# Redesigning an antibody against a HypC-family chaperone

The starting design is an antibody Fv modelled against a bacterial HypC/HybG/HupF family hydrogenase formation chaperone. Nothing here has been made or tested: structures and binding outcomes alike are computed.

Target: MCLSVPSKVVEIHAGDAATVETMGVQRQVSLALMPEAVELGDYVLIHVGFAMNKIDEADALESLALYQEMIALMDAPHESN

Starting design: VH: EVQLVQSGAEVKKPGSSVKVSCKASGYTKSSYEFHWVRQAPGQSLEWIGYIYPGNGYTDYNQKFKNRATLTVDNPTNTAYMELSSLRSEDTAFYYCVNEINGVDYWGQGTLVTVSS VL: DIQLTQSPSTLSASVGDRVTITCRASESVSDFFFDNLTWFQQKPGKAPKLLMYAASILHSGVPSRFSGSGSGTEFTLTISSLQPDDFATYYCQQEKLNTVSFGQGTKVEVK

Folding the sequences together gives this model.
């Protein structure tokens, strides 16, 4: 199915919006579907421009490490291309 | 290991409803989303919709939007798919699918047979 | 909605053959990080089994004779030397925005 990449909340805006950062990329998302309040530094799962729920930092960092490893494998010039 | 165990086969009459359960077990740090997919015998895979357990958000294939209802029971980590107004063409294997860190875990499938 | 079209629909092959299956999307399945195309293998009476995700990343335990390539709208699954265990139906799958779609499947059968 679709890959869900954890994103860190780096700015909270009026009107149930936030800026999140995922592996160096920032984007705006809606907080309208969040089941609980969001704070700066929280990790959230994003789907189609919406934050869906919080994920704890340890789980988020573990997931991000896996995705960073996957990206490195896709970009590796001497791996069995 | 993550496992998805679905409820048993069902035989239904046209016009009735069916509710299939899917219990996730084993270690999982979080459950991101449950998809439901069906496959009529000898046919291709067909996506029904998904539910996001964290907030209850659902989205459906337009084909099923008025007949399918996806729910979760978070304490038991169990997803449900209900399909109403059954017809003979709804005869299929119904699968739940849970994605965790890029890996799709599939249930064993539930055969729903709709016949008069 | 994004349509996925696989070719061929059926392929007859012998053990040891190189097999190539194509999946074309009606629009790009790329996001900023990944080409979100997944390949599944299905044998009769069994649930589909994940082969690879992100177009080219093998799932754990999948033999290295399987490989994937492509980006954007055109993708291929290749089996470098077909084995008896590889006779099955293969599906591509994408998710973009709120929709998931599957290709119609490619059945690889004994010649």
């Amino acid at each position: 199915m679709c890959l869900s990449v954890p994103s860190k909340v780096v700015e909270i805006h009026a009107g149930d919006a936030a800026t999140v950062e995922t592996m160096g990329v920032q984007r705006q998302v809606s907080l309208a579907l969040m089941p609980e309040a969001v704070e700066l530094g929280d990790y959230v799962l994003i789907h189609v421009g919406f934050a869906m729920n919080k994920i704890d930092e340890a789980d988020a960092l573990e997931s991000l490490a896996l995705y960073q490893e996957m990206i490195a494998l896709m970009d590796a010039p001497h791996e069995s291309n | 290991e993550v496992q998805l165990v679905q409820s048993g086969a069902e035989v239904k009459k046209p016009g009735s409803s069916v509710k299939v359960s899917c219990k996730a077990s084993g270690y999982t740090k979080s459950s991101y989303e449950f998809h439901w997919v069906r496959q009529a015998p000898g046919q291709s895979l067909e996506w029904i919709g998904y539910i996001y357990p964290g907030n209850g958000y659902t989205d459906y294939n337009q084909k099923f939007k008025n007949r399918a209802t996806l729910t979760v029971d978070n304490p038991t980590n169990t997803a449900y798919m209900e399909l109403s107004s059954l017809r003979s063409e709804d005869t299929a294997f119904y699968y739940c699918v849970n994605e965790i860190n890029g890996v799709d875990y599939w249930g064993q499938g539930t055969l729903v047979t709709v016949s008069s | 909605d994004i349509q996925l079209t696989q070719s061929p629909s059926t392929l007859s092959a012998s053990v040891g053959d190189r097999v190539t299956i194509t999946c074309r999307a009606s629009e790009s399945v790329s996001d900023f990080f990944f080409d979100n195309l997944t390949w599944f293998q299905q044998k009769p009476g069994k649930a589909p089994k994940l082969l690879m995700y992100a177009a080219s990343i093998l799932h754990s335990g999948v033999p290295s004779r399987f490989s994937g390539s492509g980006s954007g709208t055109e993708f291929t699954l290749t089996i470098s030397s077909l084995q008896p265990d590889d006779f099955a139906t293969y599906y591509c799958q994408q998710e973009k925005l709120n929709t998931v779609s599957f290709g119609q499947g490619t059945k690889v059968e004994v010649k």

H: and L: mark the antibody's heavy and light chains, each numbered sequentially. Unprefixed residues belong to the target.

Both chains close around the target's Met1. The second heavy-chain loop, CDR-H2, rests on Met52, while three CDR-L1 phenylalanines cover a largely hydrophobic surface that includes Val25, Met70 and Ile71. Each design is built on and compared with the current lead, initially this one.

## H:p.Ser30Asn

Might this design be expected to bind more poorly?

Result: No, binding should be similar. In CDR-H1, H:Ser30 only grazes Ile55 and asparagine finds no steady partner, so little seems at stake. The change is dropped.

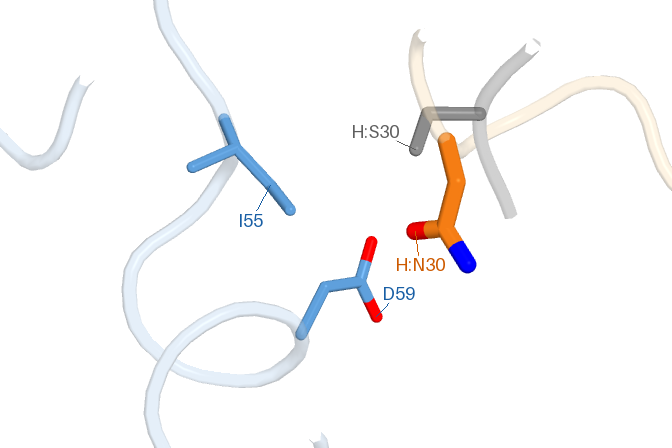
H:p.Ser30Asn near Ile55 and Asp59, with the old side chain gray, the new one orange and target residues blue. Throughout, dashed lines are the polar contacts of just the one model drawn; only those that persist from model to model count as bonds in the text.

## L:p.Ala54Thr

Does this change compromise predicted binding?

Result: No, it matches the current lead, which stays. Threonine in CDR-L2 rests against Leu3 and Met70, which alanine merely brushes, but the closer contact brings no evident benefit.

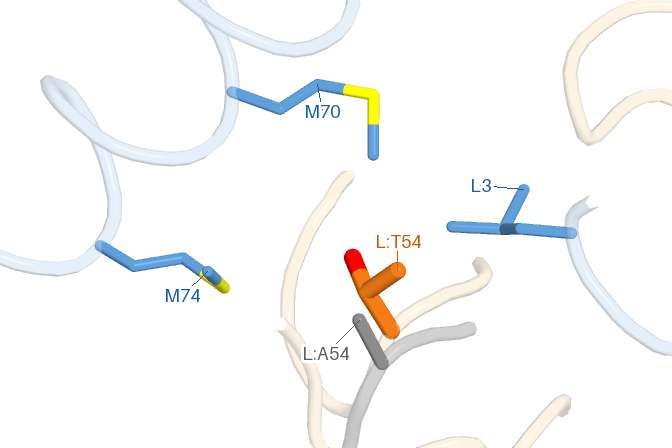
L:p.Ala54Thr beside Leu3, Met70 and Met74.

## L:p.Glu95Asn

What is the predicted effect on binding?

Result: Neutral. This CDR-L3 position trades a hydrogen bond to the Cys2 backbone for one to the Met1 backbone, plausibly an even exchange. Glutamate stays.

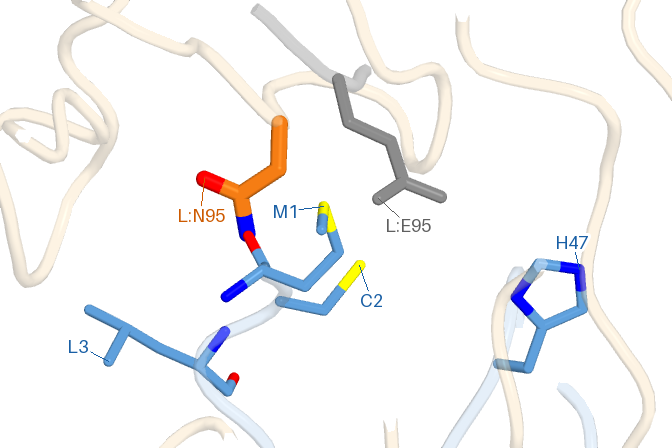
L:p.Glu95Asn beside Met1, Cys2 and Leu3.

## H:p.Asn55Asp

Should we expect a gain in binding?

Result: No, a large loss is predicted. In CDR-H2, H:Asn55 hydrogen-bonds to the backbones of Leu33 and Met52; with aspartate, the antibody cannot be placed reliably. Aspartate lacks the amide's hydrogen-bond donor and adds charge beside hydrophobic residues, either of which could hurt. Asparagine stays.

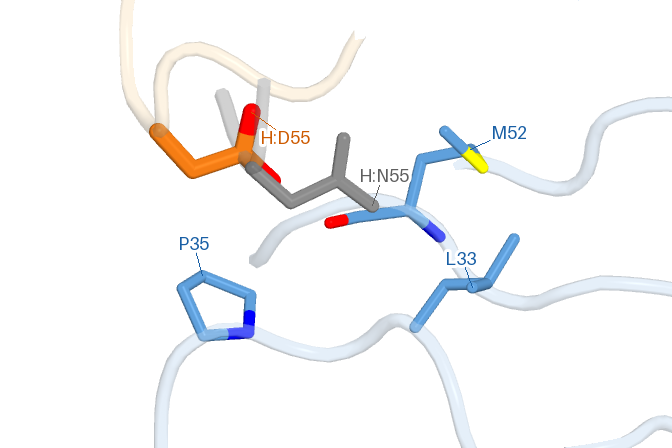
H:p.Asn55Asp among Leu33, Pro35 and Met52.

## L:p.Asn98Gly

Does this change impair binding?

Result: No, predicted binding improves, making this the current lead. Both residues only skim His47 and Val48. H:Ser30 now settles against Ile55, but the contacts offer no clear explanation; glycine may let CDR-L3 bend more comfortably.

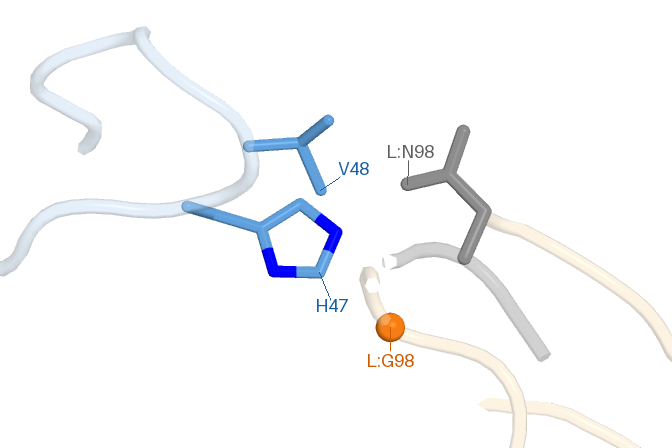
L:p.Asn98Gly near His47 and Val48.

## H:p.Tyr57Asn + H:p.Asn101Glu + L:p.Phe33Tyr

Is this design a better binder than the current lead?

Result: No, it is predicted to be far poorer and is discarded. In the lead, H:Tyr57 touches Leu33, His47 and Met52, H:Asn101 hydrogen-bonds to Ser63, and L:Phe33 covers Thr22, Met23 and Val25. Altering all three leaves no dependable model of the complex and no single culprit.

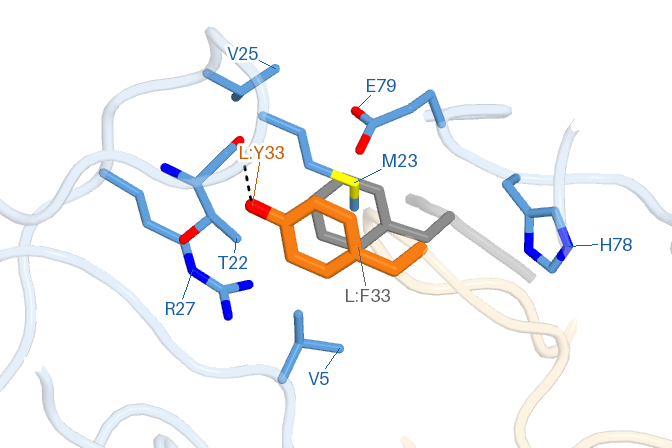
L:p.Phe33Tyr near Thr22, Met23 and Val25.

## H:p.Ser31Tyr

Might we expect poorer binding here?

Result: No, it should bind better. Serine hardly reaches the target from CDR-H1, whereas tyrosine lies against Ile55 and hydrogen-bonds to Asp56 and Asp59, its backbone bonding to Asn53. H:Lys29 gains a salt bridge to Asp56, although H:Ser30 loses its contacts. A hydroxyl-tipped ring seems well suited to this partly hydrophobic, partly acidic patch. This becomes the current lead.

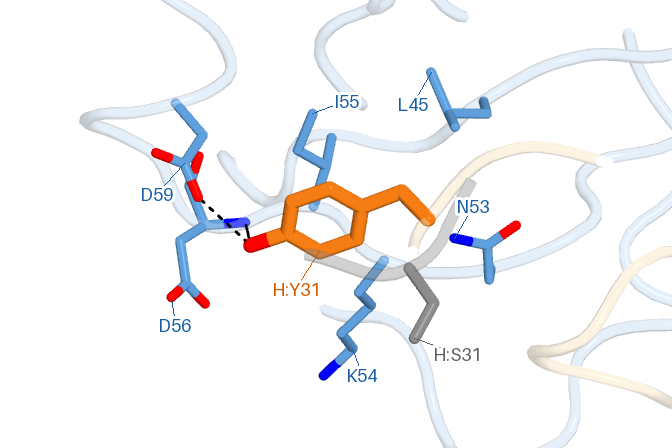
H:p.Ser31Tyr beside Asn53, Ile55, Asp56 and Asp59.

## H:p.Asn101Phe

Does this change compromise binding relative to the current lead?

Result: Yes, predicted binding falls. Phenylalanine in CDR-H3 still touches Ser63 but gives up the hydrogen bond to it and the contact with Leu66. This spot on the target's helix probably prefers a small polar partner. Asparagine stays.

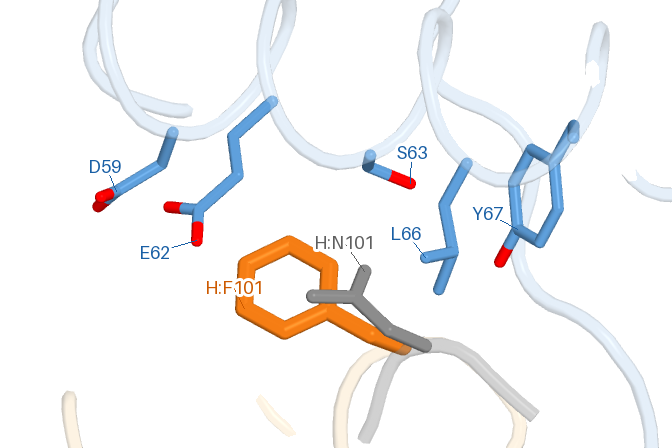
H:p.Asn101Phe facing Ser63, Leu66 and Tyr67.

## H:p.Glu33Ser + L:p.Ser30Trp + L:p.Gly98Leu

In brief, what is the predicted effect on binding?

Result: Strongly negative, so the lead stands. Neither H:Ser33 nor L:Trp30 makes lasting contact. L:Leu98 presses against His47 and Val48, while H:Tyr32 loses Ser4 and Leu45. Added bulk may shift the antibody, though the three effects cannot be separated.

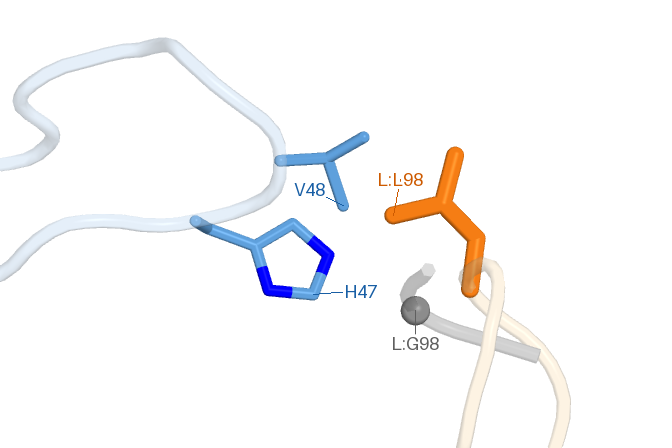
L:p.Gly98Leu near His47 and Val48.

## H:p.Tyr32Pro + H:p.Asn55Asp + L:p.Lys96Glu

Should this count as a gain-of-binding design?

Result: No, predicted binding drops sharply, and it is set aside. No trustworthy arrangement emerges. The aspartate, damaging alone earlier, may be explanation enough. Proline also removes the ring lying on Ser4 and Leu45, while L:Lys96 has no steady contact to lose.

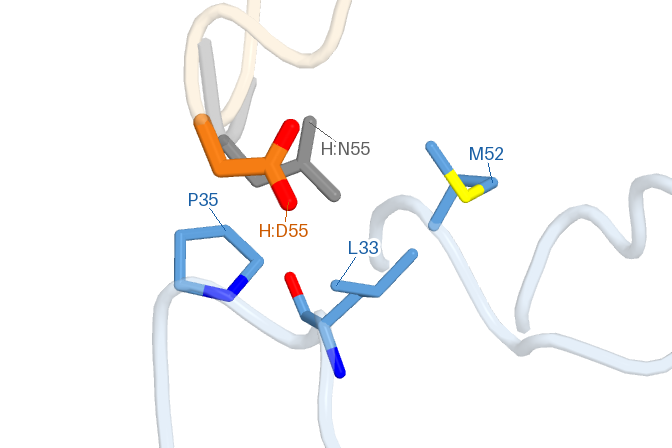
H:p.Asn55Asp with Leu33, Pro35 and Met52.

## L:p.Phe34Leu + L:p.Ile57Thr + L:p.Leu97Tyr

Do these changes impair binding?

Result: Yes, modelled binding suffers badly, and none is kept. L:Leu34 retains Tyr67 and Met74 but loses Leu3, Met70 and Ile71. L:Thr57 loses Met74, and L:Tyr97, like leucine, just brushes Val48. Thinner hydrophobic cover over the helix is a likely cause.

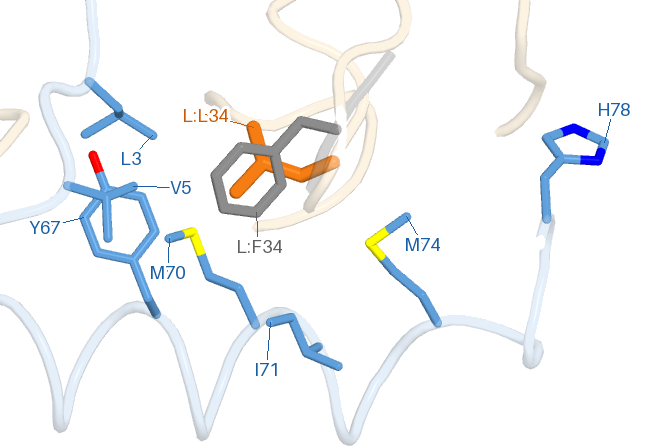
L:p.Phe34Leu among Leu3, Tyr67, Met70, Ile71 and Met74.

## H:p.Tyr32Glu + L:p.Ser28Thr + L:p.Phe33Tyr

Does this version bind better than the current lead?

Result: No, it is predicted to bind far worse, so the lead holds. H:Glu32 abandons Ser4 and Leu45. L:Tyr33 gains a hydrogen bond to the Thr22 backbone but loses Val25, Ile71 and His78, while L:Thr28 makes no steady contact. Lost packing at either aromatic site could be responsible.

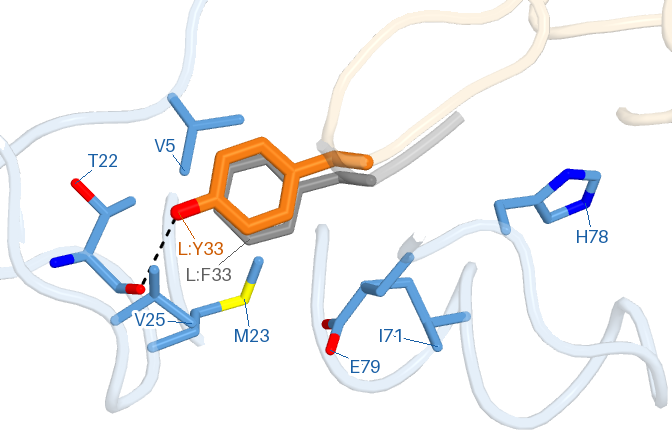
L:p.Phe33Tyr near Thr22, Val25, Ile71 and His78.

## H:p.Tyr52Phe + H:p.Glu99Pro + L:p.Leu97Asp

Might this combination be expected to bind more poorly?

Result: No, it should bind better, and it becomes the current lead. H:Phe52 keeps tyrosine's contacts with His47 and Met52, and L:Asp97 remains at the fringe near Val48. In CDR-H3, H:Pro99 trades glutamate's hydrogen bonds to the Met1 and Cys2 backbones for packing against Met1, which H:Trp106 now also touches. A snugger methionine pocket is plausible, but no change can be credited individually.

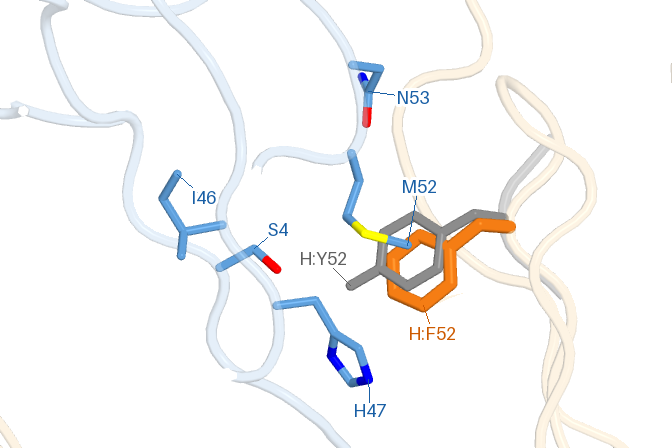
H:p.Tyr52Phe beside His47 and Met52.

## H:p.Asn55Val + L:p.Phe34Trp + L:p.Gln93Met

Do these changes compromise predicted binding?

Result: Yes, severely, and they are dropped. L:Trp34 keeps phenylalanine's partners and adds Met23. However, H:Val55 loses the hydrogen bond to the Leu33 backbone, and L:Met93 the one to the Met1 backbone. Those bonds may matter more than extra packing, or tryptophan may crowd its site.

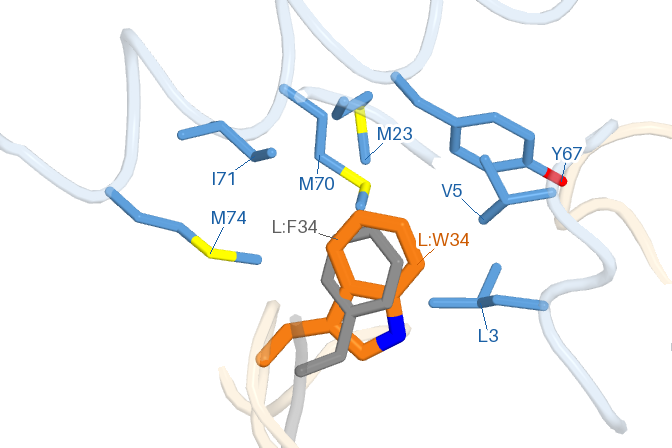
L:p.Phe34Trp among Leu3, Met23, Tyr67 and Met70.

## H:p.Tyr57Ser

How does this affect predicted binding?

Result: Negatively. Serine scarcely reaches Leu33 and Met52 from CDR-H2, where tyrosine lies against both. This hydrophobic patch appears to need the larger side chain, and tyrosine stays.

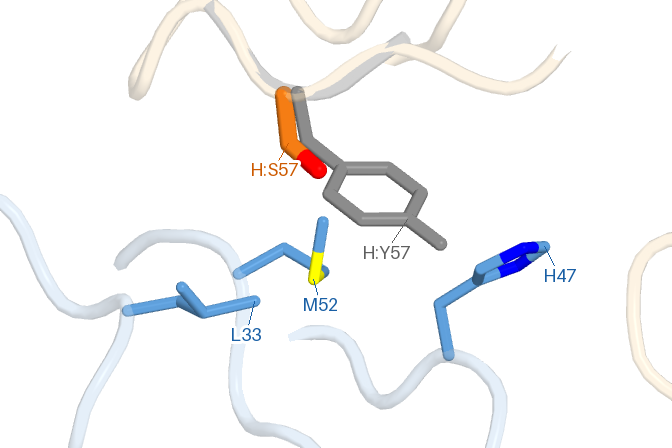
H:p.Tyr57Ser near Leu33, His47 and Met52.

## The final design

The best design carries L:p.Asn98Gly + H:p.Ser31Tyr + H:p.Tyr52Phe + H:p.Glu99Pro + L:p.Leu97Asp. It is predicted to bind far better than the start, with a confidently modelled interface.

Final sequence: VH: EVQLVQSGAEVKKPGSSVKVSCKASGYTKSYYEFHWVRQAPGQSLEWIGYIFPGNGYTDYNQKFKNRATLTVDNPTNTAYMELSSLRSEDTAFYYCVNPINGVDYWGQGTLVTVSS VL: DIQLTQSPSTLSASVGDRVTITCRASESVSDFFFDNLTWFQQKPGKAPKLLMYAASILHSGVPSRFSGSGSGTEFTLTISSLQPDDFATYYCQQEKDGTVSFGQGTKVEVK

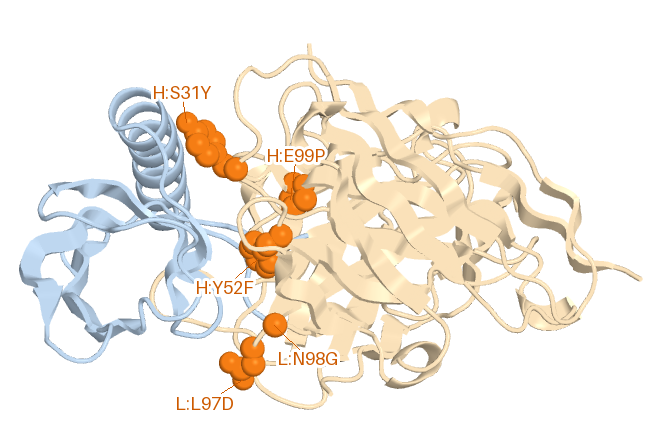
The final complex, with the target pale blue, the antibody pale orange and side chains that differ from the start as orange spheres.

## What this target wants

The predictions favor enclosing Met1 with H:His35, H:Val97, H:Pro99, H:Trp106 and L:Phe102, while H:Asp104 and L:Gln93 hydrogen-bond to its backbone. Around that pocket they favor aromatic rings: L:Phe33 on Met23 and Val25, L:Phe34 on the helix around Met70, H:Tyr32 on Leu45, and H:Phe52 and H:Tyr57 on Met52.

Single changes give the clearest evidence, supporting H:Tyr31 beside Asp56 and Asp59, the ring of H:Tyr57, the neutral amides of H:Asn55 and H:Asn101, and tiny L:Gly98. The predictions argue against putting a negative charge in place of H:Asn55, shrinking the contacting rings, or trading the hydrogen-bonding amides for hydrophobic side chains.